# Editing a minibinder against a Sinorhizobium DUF1344 protein

The binder covered a surface built mostly of strands, edged by a helical segment and loops, and rich in histidines, with other aromatic, aliphatic and charged side chains among them. This surface belonged to the target, a DUF1344 domain-containing protein from Sinorhizobium.

Target sequence: MSTFVKSTVLAVFIGFGAGAASAATVSGTIEHVYPRHHTIMLNDHLFRMSTRAFDSARMRRGEAVRVTYHWRHGHRWATEIRSV

The starting design was a 66-residue minibinder that met the target with two helices.

Starting sequence: SNSSTDALIAEYQRQLERIFAEMEASSRALRRAGGGSEALGKAITFRLESRFLEPLRKLKEARAQQ

However plausible they seem, all structures and binding outcomes here were computed, not measured. Each candidate carried one edit to the baseline, meaning the best design up to that point.

## 1. F52Y

Binder F52, on helix 2, rested against target Y34, M41 and L46. With the edit F52Y, the complex was predicted to form far less readily, and phenylalanine stayed. The tyrosine kept those neighbours and added a hydrogen bond to target Y34, so the contacts alone did not explain the loss. Burying a hydroxyl in this greasy patch may have cost more than the bond returned.

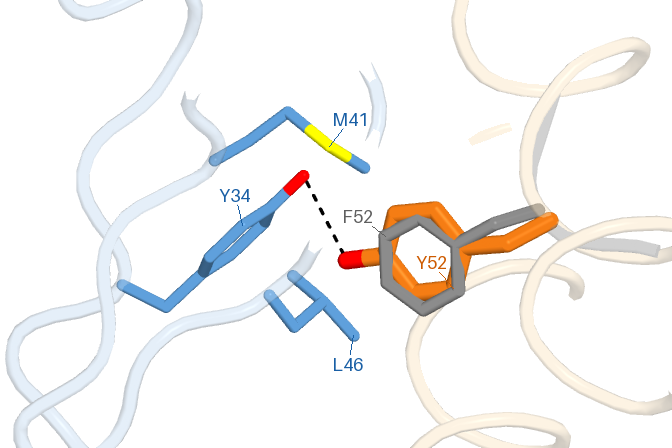
F52Y beside target Y34, M41 and L46, with the old side chain in gray, the new one in orange and target residues in blue. These views use one predicted model apiece and draw its polar contacts as dashes; the text counts only contacts that most of the models share.

## 2. F20I

On helix 1, binder F20 lay against target Y34, H37 and T39. The model suggested that F20I would compromise binding, so it was dropped. Isoleucine kept target Y34 and H37 but traded T39 for L46, while binder Q13, L16 and E24 gained contacts. A flat ring probably fitted these aromatic neighbours better than a branched chain.

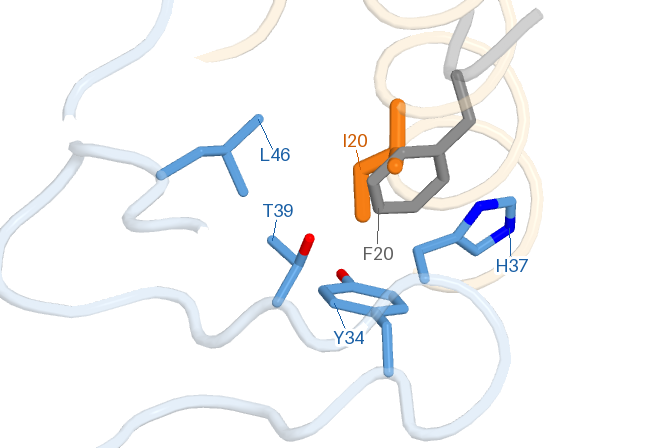
F20I among target Y34, H37, T39 and L46.

## 3. E49W

Binder E49, on helix 2, leaned on target H45 and L46, hydrogen-bonded to H45 and the L46 backbone, and formed a salt bridge with R76. The predicted effect of E49W on binding was strongly negative, and the baseline stood. The candidate could not be placed reliably on the target. A bulky, neutral indole presumably could not reproduce the carboxylate's polar network.

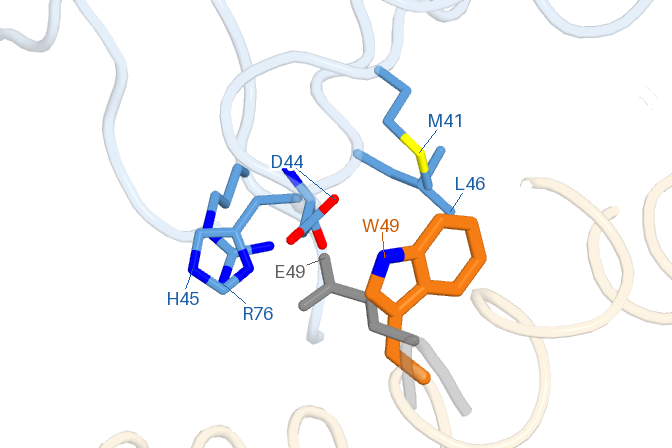
E49W overlaid on the baseline pose, with target M41, D44, H45, L46 and R76.

## 4. L56G

Binder L56, on helix 2, touched target M41. Once L56G was in the sequence, computed affinity was lower, so leucine remained. Glycine only grazed target H32, and binder L53 picked up contact with target M41. Removing the side chain likely sacrificed packing and may have loosened the helix.

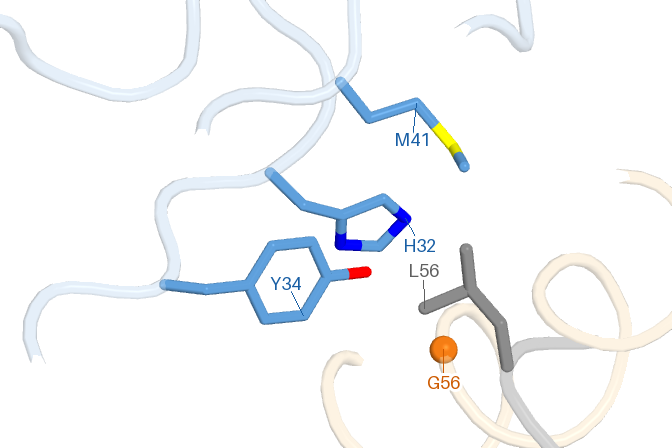
L56G near target H32, Y34 and M41.

## 5. S27L

Binder S27, on helix 1, sat against target H75 and hydrogen-bonded to both H75 and the H73 backbone. With S27L in place, modelled binding was far weaker than for the baseline, and the edit was discarded. No dependable bound arrangement emerged. Leucine's side chain cannot form hydrogen bonds, which probably cost the binder its hold on this target loop.

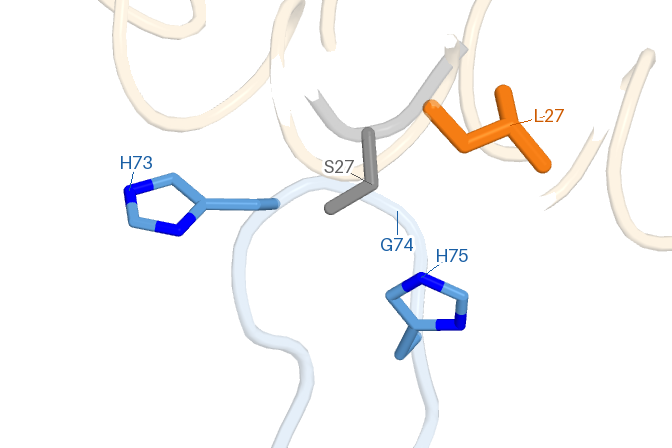
S27L overlaid on the baseline pose, with target H73, G74 and H75.

## 6. E49Y

This candidate put tyrosine in place of binder E49, the partner of target H45, L46 and R76. The E49Y variant was predicted to bind far worse and was set aside. Its position on the target was uncertain. Tyrosine can hydrogen-bond, but a neutral hydroxyl on a large ring was apparently no substitute for a carboxylate.

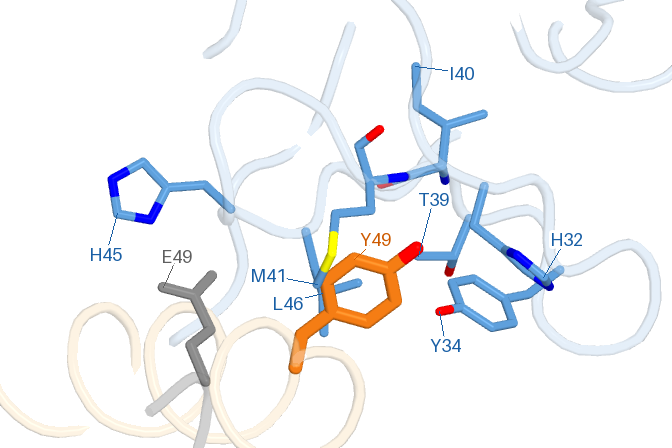
E49Y overlaid on the baseline pose, with target residues including Y34, M41, H45 and L46.

## 7. K60N

Binder K60, late in helix 2, had no persistent contact with the target. After K60N, the complex was expected to form less readily, so lysine was retained. Asparagine only brushed target E31 and R61, which explained little. Its lower helix propensity may have contributed.

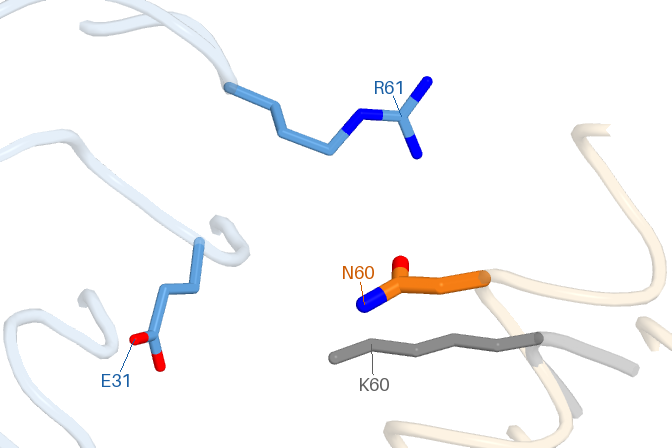
K60N near target E31 and R61.

## 8. G41K

Binder G41, on helix 2, made only glancing contact with target G74. If G41K were made, the prediction ran, binding would be severely compromised, and glycine stayed. The model found no convincing placement for this candidate. Having no side chain, glycine may have left room for the target loop that lysine took away.

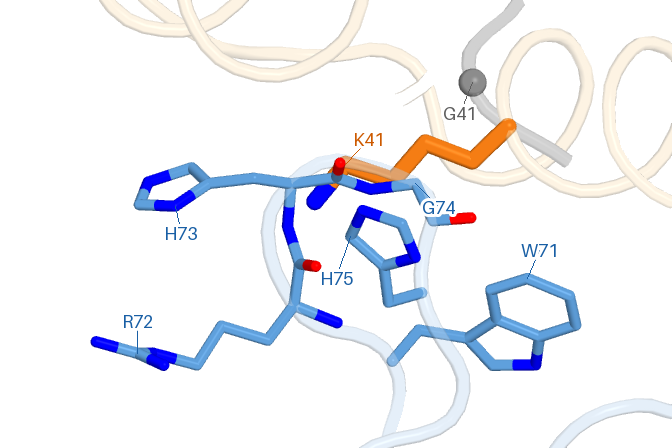
G41K overlaid on the baseline pose, with target W71, R72, H73, G74 and H75.

## 9. E17S

Binder E17, on helix 1, lay against target H37 and hydrogen-bonded to it. The computed effect of E17S on binding was sharply negative, leaving the baseline unchanged. The bound geometry was too uncertain to read. Serine was probably too short to reach the histidine, and it also lacked glutamate's charge.

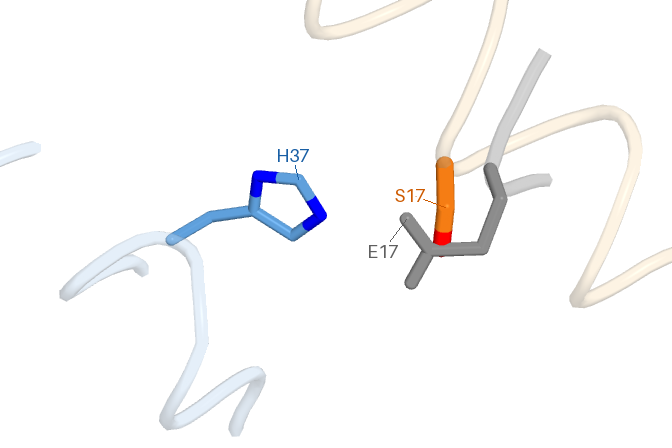
E17S overlaid on the baseline pose, with target H37.

## 10. R63T

Near the end of helix 2, binder R63 just reached target H32. Once R63T was introduced, predicted affinity was much lower, and the edit was dropped. No reliable complex emerged, and so faint an original contact did not account for that. Lost charge or a β-branched residue unsettling the helix were possible causes.

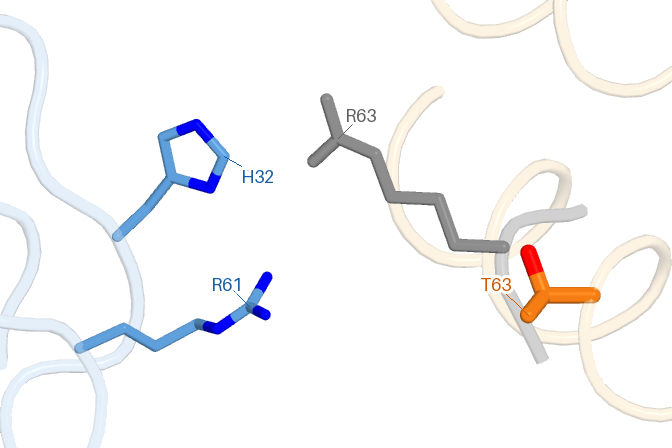
R63T overlaid on the baseline pose, with target H32 and R61.

## 11. E49M

Here methionine replaced binder E49, which bonded to target H45, L46 and R76. With E49M in place, binding was predicted to be much weaker than for the baseline, so glutamate remained. This candidate also lacked a trustworthy placement. Because methionine is flexible and close to glutamate in size, the losses at this position pointed to the missing carboxylate more than to bulk.

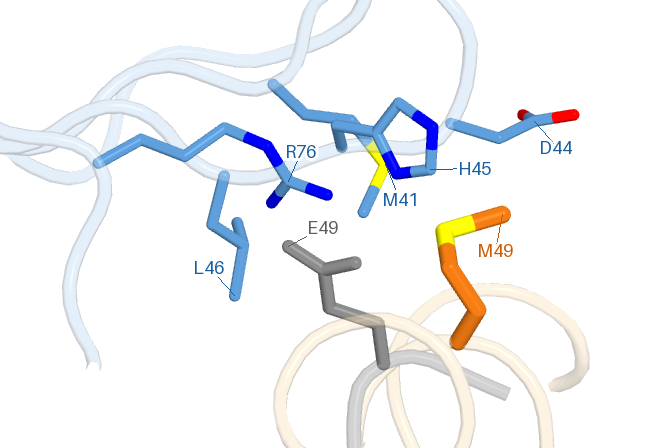
E49M overlaid on the baseline pose, with target M41, D44, H45, L46 and R76.

## 12. L56R

This edit put arginine where binder L56 met target M41. The L56R variant bound about as well in the model, and the baseline kept leucine. Arginine preserved the contact with target M41 and added salt bridges to target E31 and D44. Taken with L56G, this suggested that reaching the methionine was what mattered, while the salt bridges perhaps only repaid the cost of shedding water.

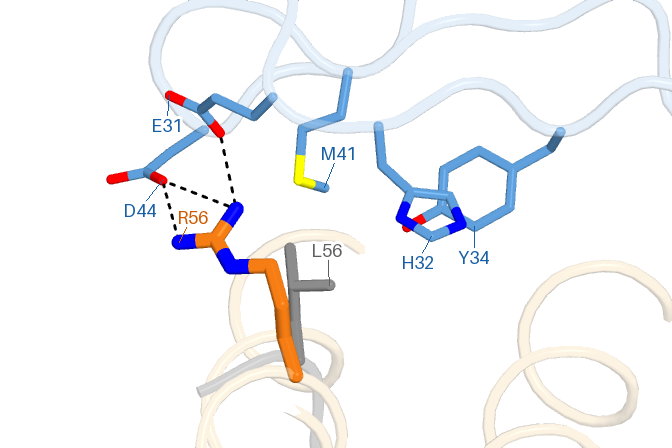
L56R among target E31, H32, Y34, M41 and D44.

## 13. M23N

Binder M23, on helix 1, nestled against target L46 and H75. When the binder underwent M23N, the complex was predicted to form far less readily, so methionine stayed. Asparagine merely skimmed target H75. Binder L53 and R57 gained contacts, but binder E17 and E49 lost some packing, and S27 lost its bond to the target H73 backbone. A short polar side chain probably suited this hydrophobic spot poorly and shifted the wider interface.

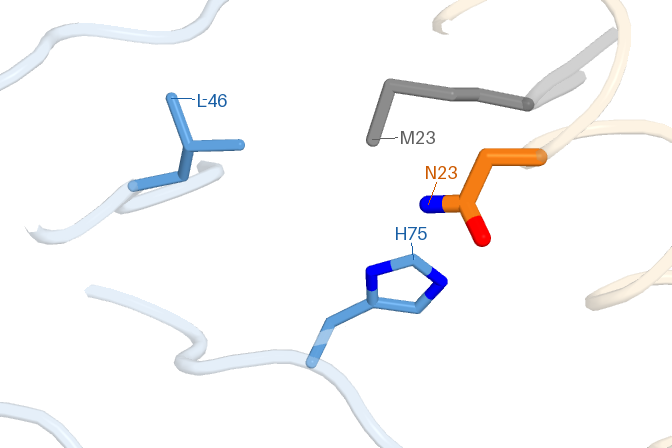
M23N beside target L46 and H75.

## 14. E24D

Binder E24, on helix 1, formed a salt bridge with target R48. The model indicated that E24D would improve binding, and this candidate became the baseline. Aspartate kept the bridge, while binder M23 lost contact with target H75. The contacts offered no clear reason for the gain, though a shorter acid may have given up less freedom on pairing.

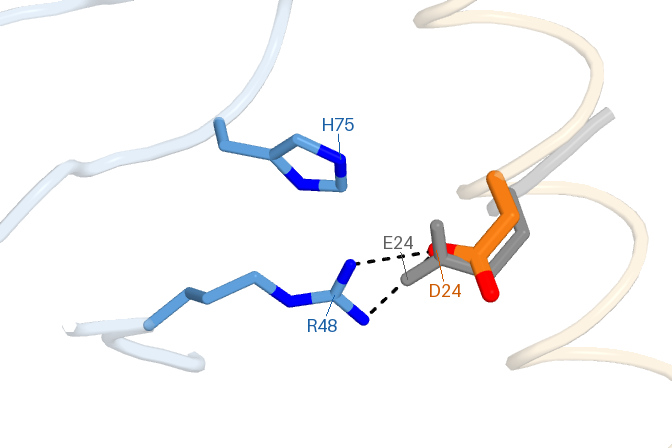
E24D with target R48 and H75.

## 15. T45Q

Binder T45, on helix 2, touched target W71 and hydrogen-bonded to the G74 backbone. The predicted effect of T45Q on binding was positive, and it joined E24D in the baseline. Glutamine stayed against target W71 without the backbone bond, and binder E38 now met that tryptophan too. Fuller coverage of the ring, or glutamine's greater helix propensity, may have outweighed the lost bond.

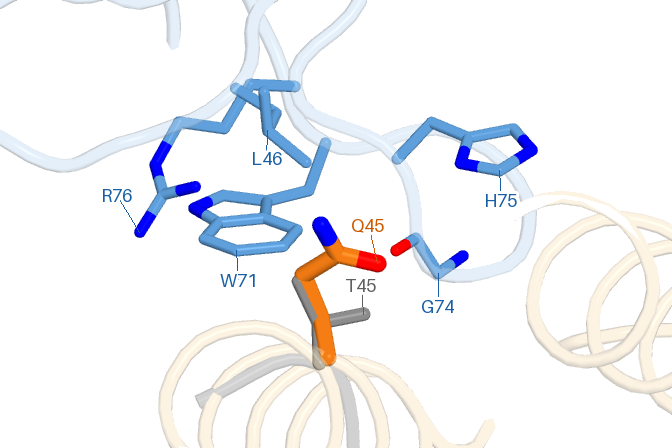
T45Q among target L46, W71, G74, H75 and R76.

## 16. S27N

In this baseline, binder S27 touched target H73 and H75, hydrogen-bonding to H75 and the H73 backbone. Once S27N was in the sequence, expected affinity was essentially unchanged, and serine was kept. Asparagine retained the bond to the target H73 backbone and still lay against H75. Since the similarly sized leucine had fared so poorly, that backbone bond seemed to matter more than smallness.

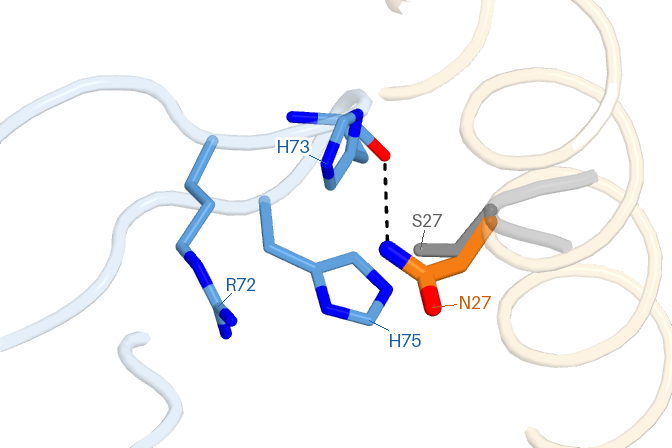
S27N beside target R72, H73 and H75.

## The resulting design and the target's preferences

The best design carried E24D and T45Q. It was predicted to bind far better than the start, and its interface was modelled with confidence.

Final sequence: SNSSTDALIAEYQRQLERIFAEMDASSRALRRAGGGSEALGKAIQFRLESRFLEPLRKLKEARAQQ

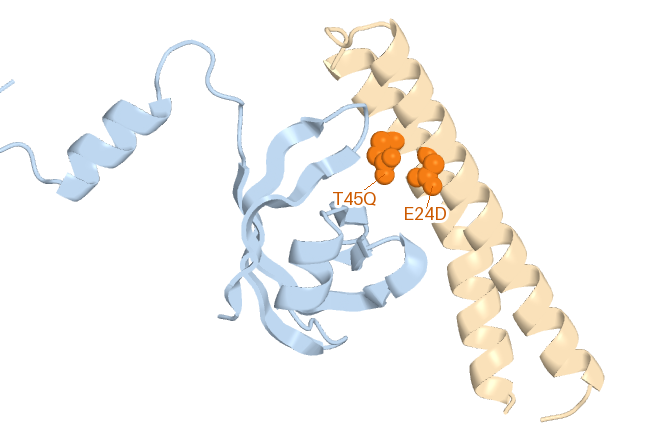
The whole final complex, with the target in pale blue, the binder in pale orange and the side chains changed by E24D and T45Q as orange spheres.

The predictions favored a hydrophobic centre, with binder F20, M23, F52 and L56 covering target Y34, M41 and L46. Phenylalanine was preferred at 20 and 52 and methionine at 23, while 56 accepted either leucine or arginine, both long enough to reach target M41.

Around that centre, they favored well-matched polar groups: binder E49 for target H45, R76 and the L46 backbone, binder E17 for target R36 and H37, and the shorter acid at binder 24 for target R48. At the target loop, they favored serine or asparagine at binder 27 to bond with the H73 backbone, and glutamine at 45, joining binder E38, K42 and F46 around target W71.

The predictions argued against removing the carboxylate at binder 17 or 49, adding a hydroxyl at 52, placing a short polar residue at 23 or a greasy one at 27, and putting a long side chain at 41. They also favored keeping binder K60 and R63, even though neither made much contact with the target.